# Fitting a minibinder to the helices of an OmpH protein

The helices at this site mix greasy side chains with charged and polar ones. A binder must cover the first kind without leaving the second buried and unpartnered. The target is an OmpH family outer membrane protein from a Spirochaetales bacterium, and the binder has 63 residues.

Target: MRRVVSVFFFLLPFTLLGQQLTTVGIVDIGKVTMAFYRDSQAVRELEEMTKRLQGELDAITAEINQLKERQLEAERAGNKTLSLQLEEQITSKTNYLREYYRIKNAQLQERRNRLAESSSFLSELQQAIAFVAEDQGYSVILKSSDPNLVWWSKQVDITELVIQRLLNAQKRP

Starting binder: MTKEEKKEKLKEMIQKAVNEGKSDKEIALLRFAYQLLDYDEDIALEVAFIATGDIELYFKLKK

Predicted complex (target, then binder):
Amino acid sequence: MRRVVSVFFFLLPFTLLGQQLTTVGIVDIGKVTMAFYRDSQAVRELEEMTKRLQGELDAITAEINQLKERQLEAERAGNKTLSLQLEEQITSKTNYLREYYRIKNAQLQERRNRLAESSSFLSELQQAIAFVAEDQGYSVILKSSDPNLVWWSKQVDITELVIQRLLNAQKRP
Amino acid sequence: MTKEEKKEKLKEMIQKAVNEGKSDKEIALLRFAYQLLDYDEDIALEVAFIATGDIELYFKLKK
Repeated sequence: MRRVVSVFFFLLPFTLLGQQLTTVGIVDIGKVTMAFYRDSQAVRELEEMTKRLQGELDAITAEINQLKERQLEAERAGNKTLSLQLEEQITSKTNYLREYYRIKNAQLQERRNRLAESSSFLSELQQAIAFVAEDQGYSVILKSSDPNLVWWSKQVDITELVIQRLLNAQKRP
Repeated sequence: MTKEEKKEKLKEMIQKAVNEGKSDKEIALLRFAYQLLDYDEDIALEVAFIATGDIELYFKLKK
């Protein structure tokens, strides 16, 4: 009996290894964008500044509103002396609120301007997608948000690889 | 505001920026903010603030 079957078995693996497949990859731009900005210390610091400003403005405004309520009560009671004292306090605190806002907003705008000028995310995103696609052998990358996409396999989803590439590029040695 | 109302407002902001000839960078940031609303609304609004510099609008959207 001849061993002819064994020769055919060896040829089959070599042909499969030589094939080049055209592949489509999928990326979730929203998830990549979220990971990039969530990891940004500069964006976190800006968020702290905006939250603090909002909280302080709300607190001062509430104090002014309480003084205004007390002024209305004094006016109903015919207490002109108290009404005038409260009006002076309201005017003083309103002027303080205006100056506080002006100073703090100027500081906030300076920080925001530096972030807006230094933003390179679009370029870094494009480079990370291209690197992952070339490394993994994809021919074209589509956005997962494309309304013409109905379904894709997890195996063609490069989102996590793109995220890791993008974040590692920010931490260059 | 609800997420859907924020989405409509951001769409208006993008259209206005395009119509007014704002920079490609500003428009790209606003589009990223729009996408981020489905993932993290707080980060989305911070990115929109970075794009526009409009703190009054930021506070309105946070309500």

Every structure and outcome here is a computed prediction, not a laboratory measurement. Each round makes replacements in the parent, the best binder so far.

## Helices 2 and 4 of the binder

Round 1 changes glutamine 35 to leucine, isoleucine 55 to threonine and glutamate 56 to valine. Gln35 grazes the target's Ile29 and Gly30, Ile55 rests on its Leu108, and Glu56 hydrogen-bonds to its Tyr101. True or false: the variant is predicted to bind less well than the parent. False; it binds better in the model and becomes the parent. Leu35 settles against the target's Ile29 and Gly30, Thr55 hydrogen-bonds to its Asn105 and Gln109, and Val56 only brushes its Tyr101. Either the added greasy contact or the new bonds could explain the gain.

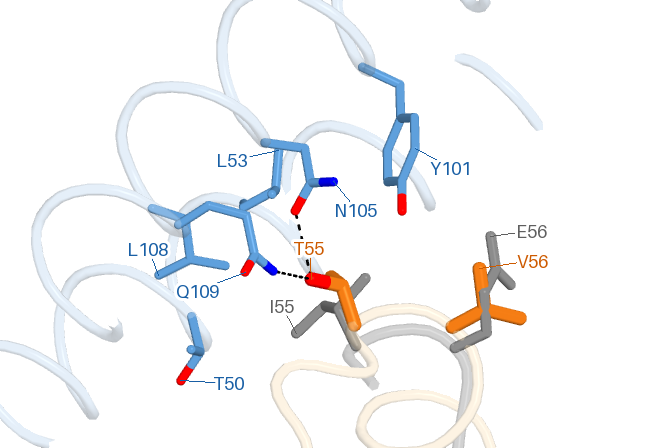
Isoleucine 55 to threonine and glutamate 56 to valine near the target's Tyr101, Asn105 and Gln109, with old side chains gray, new ones orange and target residues blue. Throughout, dashed lines are the polar contacts of just the one model drawn; the discussion ignores those that don't recur across predictions.

Round 2 changes lysine 25 to histidine, phenylalanine 32 to histidine and tyrosine 58 to aspartate. Lys25 hydrogen-bonds to the target's backbone around Glu117, Phe32 lies against its Thr33, Phe121 and Leu122, and Tyr58 bonds to its Thr50. Does this variant hold the target more tightly? Seemingly not; its predicted grip loosens greatly, and no reliable pose emerges. Polar replacements probably suit the two aromatic sites poorly.

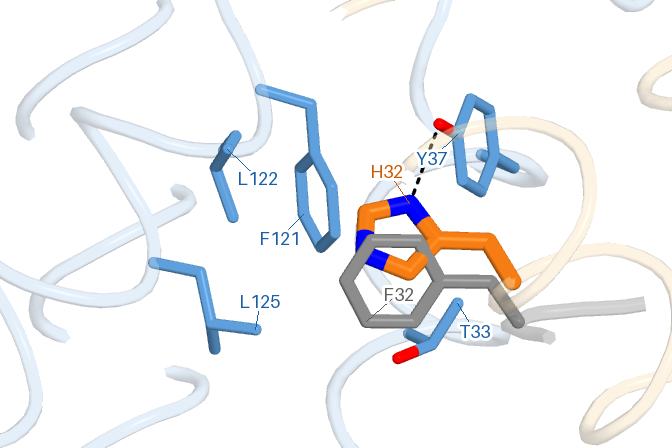
Phenylalanine 32 to histidine, beside the target's Thr33, Phe121 and Leu122.

Round 3 changes arginine 31 to valine and phenylalanine 59 to glutamate. Arg31 has no lasting target contact, while Phe59 covers the target's Leu53, Gln54 and Leu57. Which way does the predicted affinity move? Sharply downward, with no dependable placement. A charge beside those leucines may be costly, though losing Arg31 could also matter.

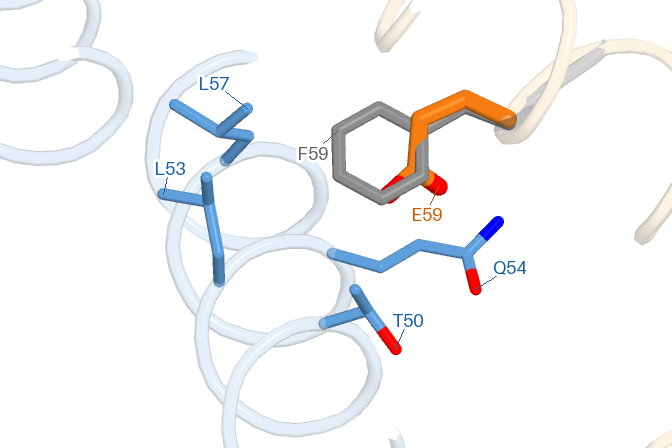
Phenylalanine 59 to glutamate, overlaid on the parent's pose near the target's Leu53, Gln54 and Leu57.

## Helix 3 and its neighbors

Round 4 changes glutamate 46 to lysine and isoleucine 50 to valine. Glu46 lies against the target's Glu47 and hydrogen-bonds to its Thr50. Ile50 nestles among the target's Leu46, Leu115 and Ala116, with a backbone bond to its Arg112. Would the variant bind more weakly or more strongly? Far more weakly, the model suggests, and its position is uncertain. Valine may underfill the pocket, but the charge reversal cannot be cleared of blame.

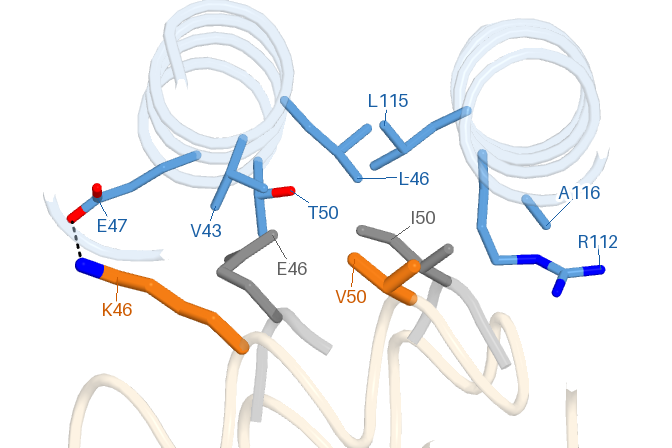
Isoleucine 50 to valine and glutamate 46 to lysine, near the target's Leu46, Glu47 and Leu115.

Round 5 changes lysine 25 to isoleucine and glutamate 46 to glutamine, at the residues bonded to the target's backbone around Glu117 and to its Thr50, respectively. True or false: predicted binding suffers. False; it is about equal, and the parent stays. Ile25 loses steady contact, while Gln46 keeps glutamate's partners. Neither the lysine's bonds nor the acid's charge appears essential.

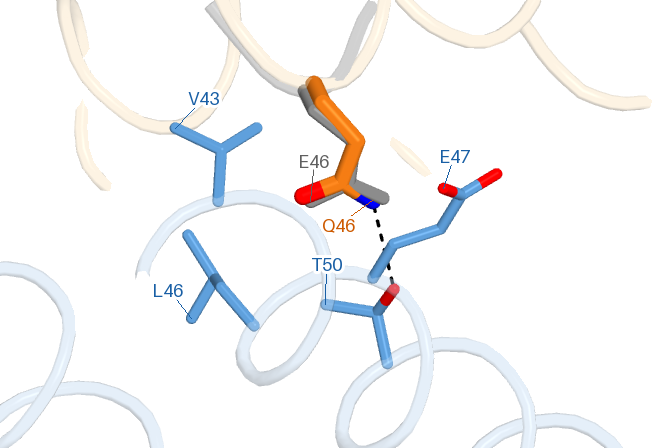
Glutamate 46 to glutamine, beside the target's Glu47 and Thr50.

Round 6 changes leucine 36 to phenylalanine and tyrosine 58 to leucine. Leu36 touches the target's Thr33 and Met34, and Tyr58 both leans on and bonds to its Thr50. Does the modelled grip tighten? Seemingly not; it loosens. Phe36 additionally reaches the target's Tyr37, and Leu58 still touches its Thr50 but cannot hydrogen-bond. The lost bond or crowding at position 36 may outweigh the added contact.

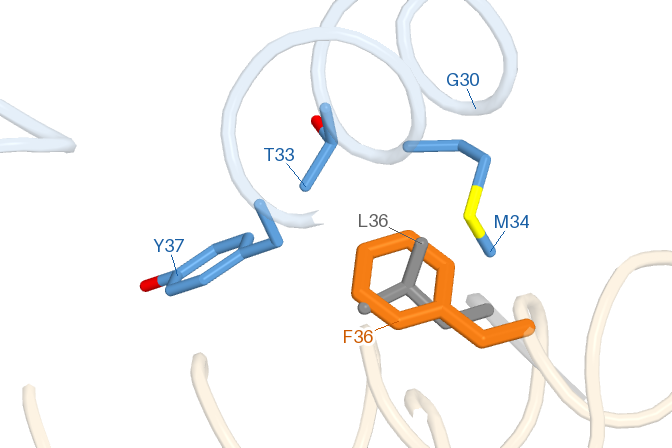
Leucine 36 to phenylalanine, beside the target's Thr33, Met34 and Tyr37.

Round 7 changes tyrosine 39 to tryptophan and lysine 62 to methionine. Tyr39 hydrogen-bonds to the target's Asp28 and lies along its Gly30, Lys31 and Met34, whereas Lys62 just skims its Gln54. Where does the computed affinity go? Far down, leaving no trustworthy pose. Tryptophan is the likelier cause, being bulkier and lacking the hydroxyl.

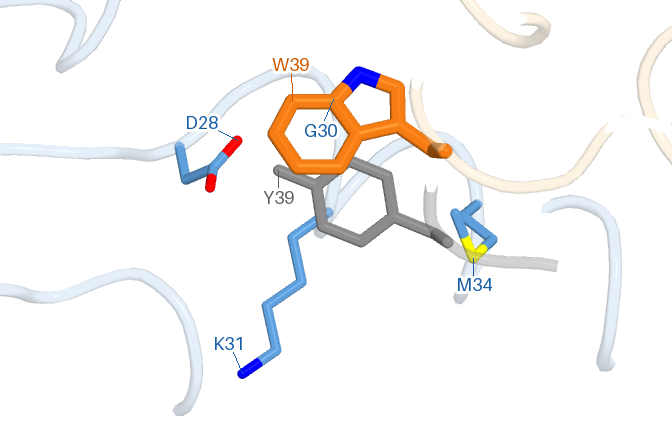
Tyrosine 39 to tryptophan, near the target's Asp28, Gly30, Lys31 and Met34.

Round 8 changes glutamate 46 to isoleucine and threonine 55 to isoleucine. Glu46 bonds to the target's Thr50, and Thr55 to its Asn105 and Gln109. Should binding be weaker or stronger? Stronger, by prediction, and this variant becomes the parent. Ile46 meets the target's Leu46 and Glu47, and Ile55 its Tyr101 and Leu108. Nonpolar contact, and perhaps removing an acid beside the target's Glu47, seems to repay the lost bonds.

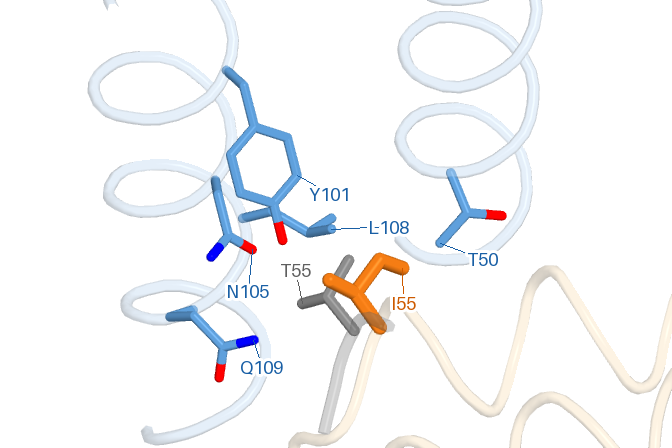
Threonine 55 to isoleucine, among the target's Tyr101, Asn105, Leu108 and Gln109.

## Along the whole binding face

Round 9 changes leucine 29 to lysine, tyrosine 39 to phenylalanine and isoleucine 55 to glutamate. Leu29 grazes the target's Tyr37 and Ser119, Tyr39 bonds to its Asp28, and Ile55 touches its Tyr101 and Leu108. True or false: the variant is expected to bind less well. True, by a wide margin, and it finds no settled pose. As in round 7, the hydroxyl at position 39 is gone, although the new charges may contribute.

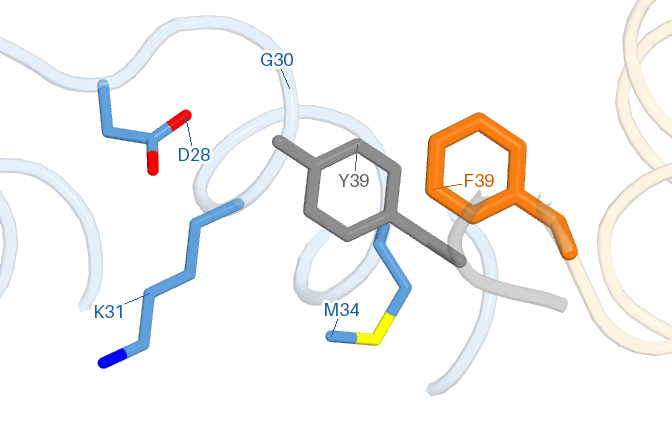
Tyrosine 39 to phenylalanine, overlaid on the parent's pose near the target's Asp28 and Met34.

Round 10 changes glycine 53 to serine and isoleucine 55 to tyrosine. Gly53, in a loop, bonds through its backbone to the target's Gln109, and Ile55 sits by its Leu108. Is the predicted hold any tighter? No, it is much looser. Yet Ser53 keeps the bond and touches the target's Arg112, while Tyr55 adds contact with its Thr50 and Leu53 and bonds to its Gln54. These gains do not explain the result, but contacts lost elsewhere hint that added bulk shifts the binder.

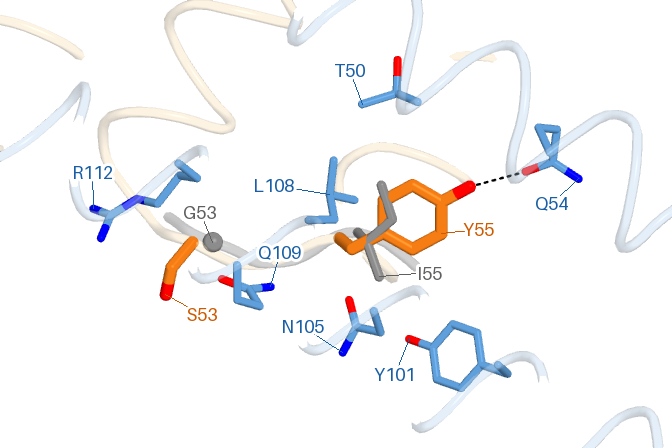
Isoleucine 55 to tyrosine and glycine 53 to serine, near the target's Gln54, Leu108, Gln109 and Arg112.

Round 11 changes phenylalanine 32 to tyrosine, alanine 51 to phenylalanine and threonine 52 to glutamate. Phe32 occupies the patch by the target's Phe121 and Leu122, Ala51 bonds through its backbone to the target's Arg112, and Thr52 brushes that arginine. How does the modelled affinity respond? It falls steeply, with no convincing pose. A buried hydroxyl at 32 or crowding at 51 could be responsible.

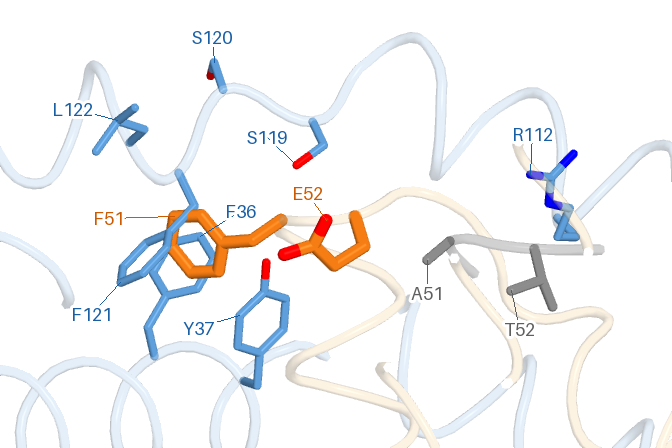
Alanine 51 to phenylalanine and threonine 52 to glutamate, overlaid on the parent's pose near the target's Tyr37, Arg112 and Phe121.

Round 12 changes valine 47 to glycine and isoleucine 50 to lysine. Val47 rests against the target's Tyr37, and Ile50 fills the space by its Leu46 and Leu115. Would binding be weaker or stronger? Much weaker, most likely, since the model cannot place the variant reliably. Glycine strips away a contact and may loosen the helix, while lysine probably brings charge into a greasy pocket.

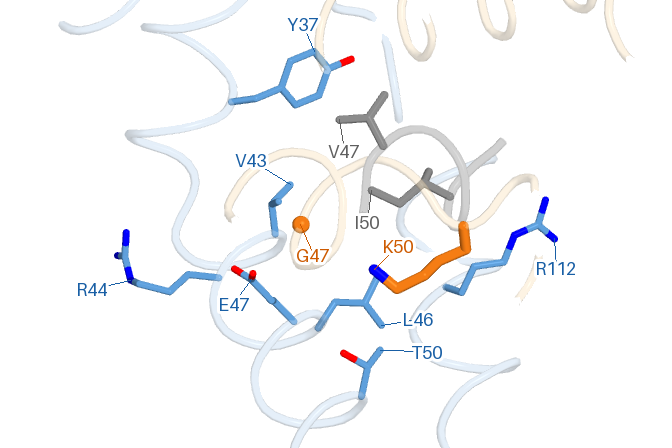
Isoleucine 50 to lysine and valine 47 to glycine, overlaid on the parent's pose near the target's Tyr37, Leu46 and Arg112.

## Around the target's Thr33 and Tyr101

Round 13 changes leucine 36 to alanine and valine 56 to glutamate. Leu36 contacts the target's Thr33 and Met34, and Val56 hardly reaches its Tyr101. True or false: predicted binding declines. False; it improves, and both replacements enter the parent. Ala36 keeps only the target's Thr33, and Glu56 regains the bond to its Tyr101. The binder's Lys25 and Ala28 now touch the target's Leu122, and Phe32 reaches its Ile29, so the smaller residue may let helix 2 settle closer.

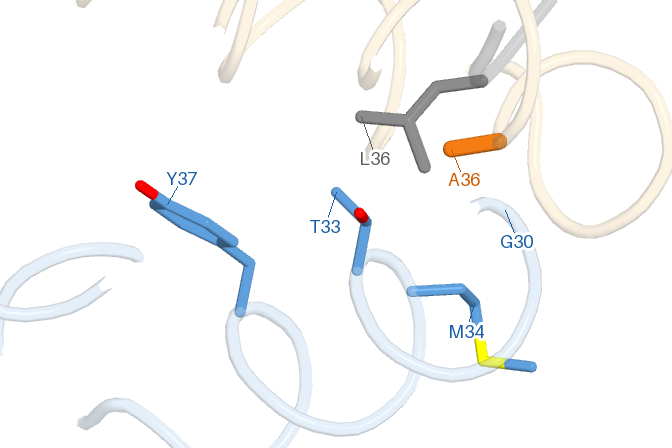
Leucine 36 to alanine, beside the target's Thr33 and Met34.

Round 14 changes leucine 35 to glutamine and alanine 36 to arginine. Leu35 lies against the target's Ile29 and Ser145, and Ala36 against its Thr33. Does this variant cling more tightly? Seemingly not; the computed grip slackens greatly. Gln35 makes no steady contact, Arg36 only skims the target's Gly30 and Met34, and Phe32 loses its Ile29, Phe121 and Leu122 partners on the target. Arginine may be propping the helix away.

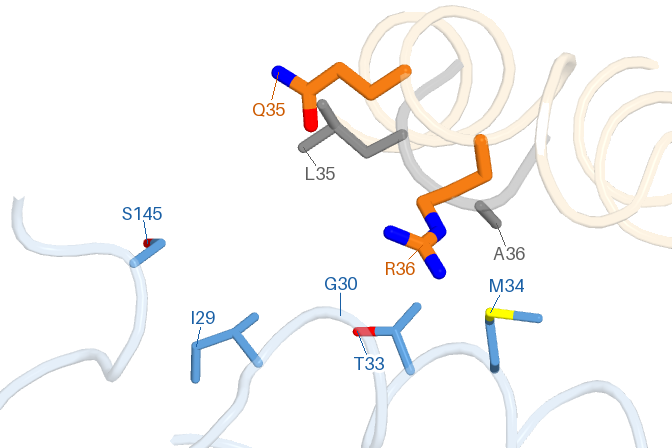
Alanine 36 to arginine and leucine 35 to glutamine, near the target's Ile29, Thr33 and Ser145.

Round 15 changes leucine 35 to tyrosine and phenylalanine 49 to glutamate. Leu35 adjoins the target's Ile29, and Phe49 sits among its Leu46, Leu108 and Arg112. Which direction does the predicted affinity take? Steeply downward, without a credible pose. Even with an arginine nearby, glutamate is probably a poor match for those leucines, and Tyr35 may be too large.

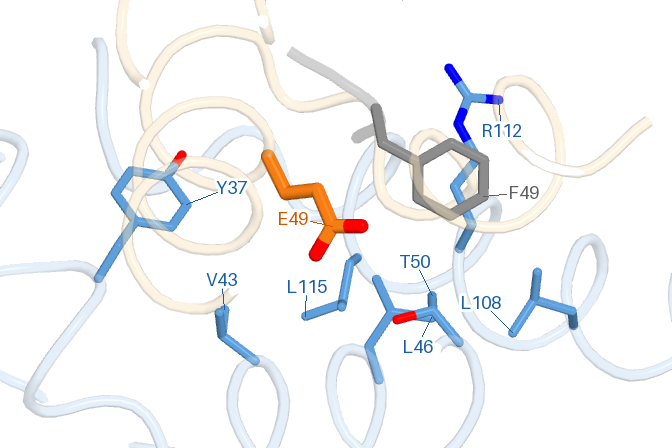
Phenylalanine 49 to glutamate, overlaid on the parent's pose near the target's Leu46, Leu108 and Arg112.

Round 16 changes alanine 36 to glycine and isoleucine 55 to glutamate, giving up side chains that touch the target's Thr33 and Leu108, respectively. Is the variant expected to bind more weakly or more strongly? Probably neither; it is roughly equal, and the parent stays. Gly36 grazes the target's Gly30 and Met34, while Glu55 hydrogen-bonds to its Asn105 and Gln109. Position 55 apparently accepts polar partners too, so glutamate alone is unlikely to explain round 9.

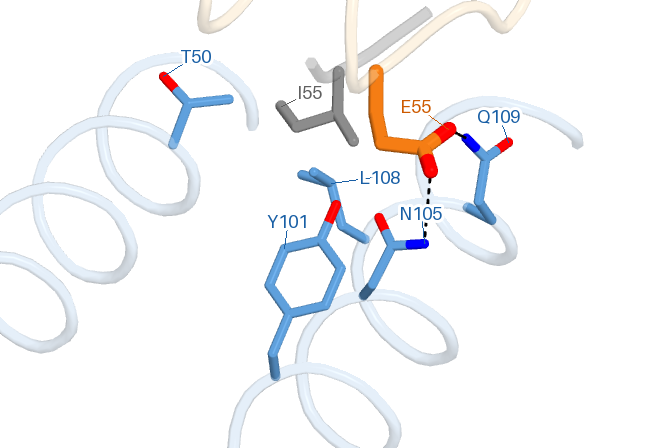
Isoleucine 55 to glutamate, near the target's Asn105, Leu108 and Gln109.

## The aromatic contacts

Round 17 changes isoleucine 55 to glutamate and tyrosine 58 to lysine. Ile55 touches the target's Leu108, and Tyr58 bonds to its Thr50. True or false: the variant binds less well in the model. True, and it is set aside. Glu55 bonds to the target's Tyr101 and Asn105, while Lys58 still touches its Thr50 but bonds to Asn105 instead. Since round 16 tolerates Glu55, losing the tyrosine is the likelier cause.

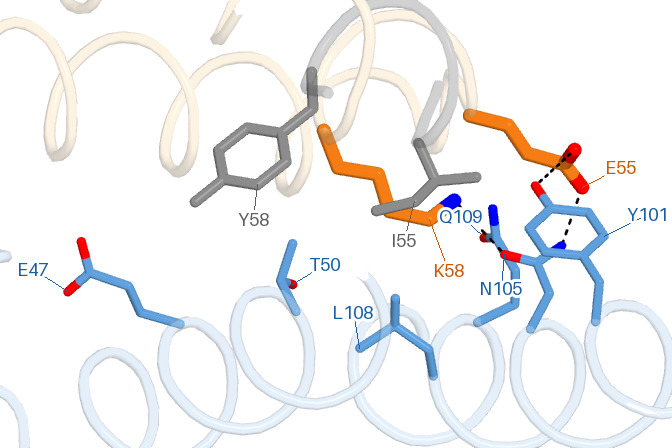
Isoleucine 55 to glutamate and tyrosine 58 to lysine, near the target's Thr50, Tyr101 and Asn105.

Round 18 changes phenylalanine 32 to leucine and phenylalanine 59 to glutamine. Phe32 spans the target's Ile29, Thr33, Phe121, Leu122 and Leu125, and Phe59 covers its Thr50, Leu53 and Gln54. Does the predicted hold strengthen? Seemingly not; it stays similar, and the parent remains. Leu32 retains the target's Phe121 and Leu122, while Gln59 bonds to its Thr50 backbone and touches its Gln54. Neither site appears to require a ring.

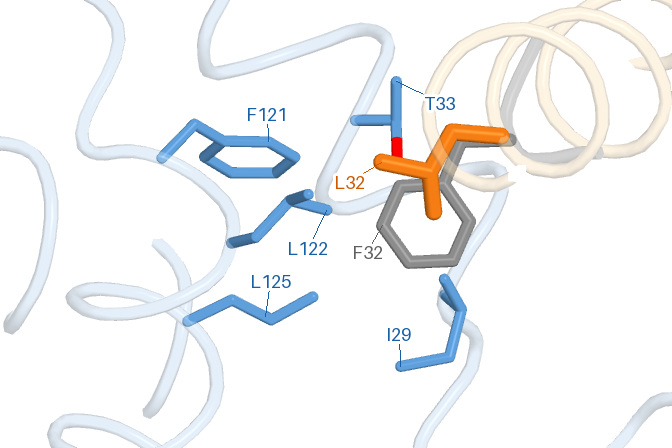
Phenylalanine 32 to leucine, among the target's Ile29, Phe121, Leu122 and Leu125.

## What this target wants

The best design comes from round 13 and is predicted to bind far better than the start, with a confidently modelled interface. Its net replacements are leucine at 35, alanine at 36 and isoleucine at 46.

Final binder: MTKEEKKEKLKEMIQKAVNEGKSDKEIALLRFAYLALDYDEDIALIVAFIATGDIELYFKLKK

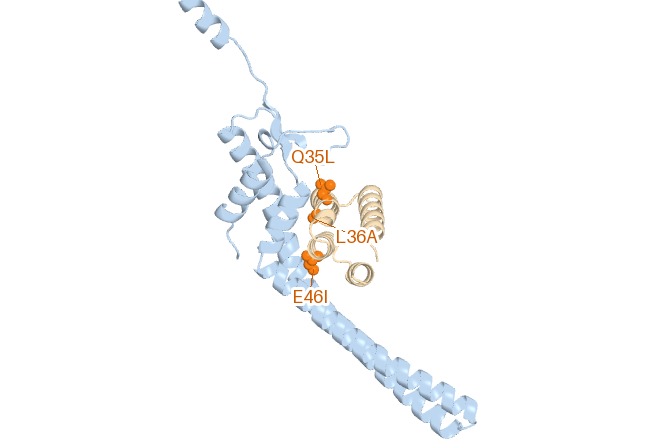
The final complex, with the target pale blue, the binder pale orange and side chains that differ from the start as orange spheres.

Because replacements always come in groups, each preference is an inference. On the binder's helix 2, the predictions favor phenylalanine or leucine at 32 against the target's Phe121 and Leu122, leucine at 35 against its Ile29, a small residue at 36, and tyrosine at 39 to bond with its Asp28.

On helix 3, they favor nonpolar Ile46, Val47, Phe49 and Ile50 over the target's Tyr37, Leu46, Leu108 and Leu115. The small Ala51 and Gly53 that follow supply backbone bonds to its Arg112 and Gln109. On helix 4, they favor Tyr58 against the target's Thr50 and are compatible with Glu56 bonded to its Tyr101, while positions 55 and 59 allow some polar alternatives.

The predictions argue against charge at binder positions 49, 50 and 59, polar rings at 32, bulk at 36 or around the loop at 53, and replacing either Tyr39 or Tyr58.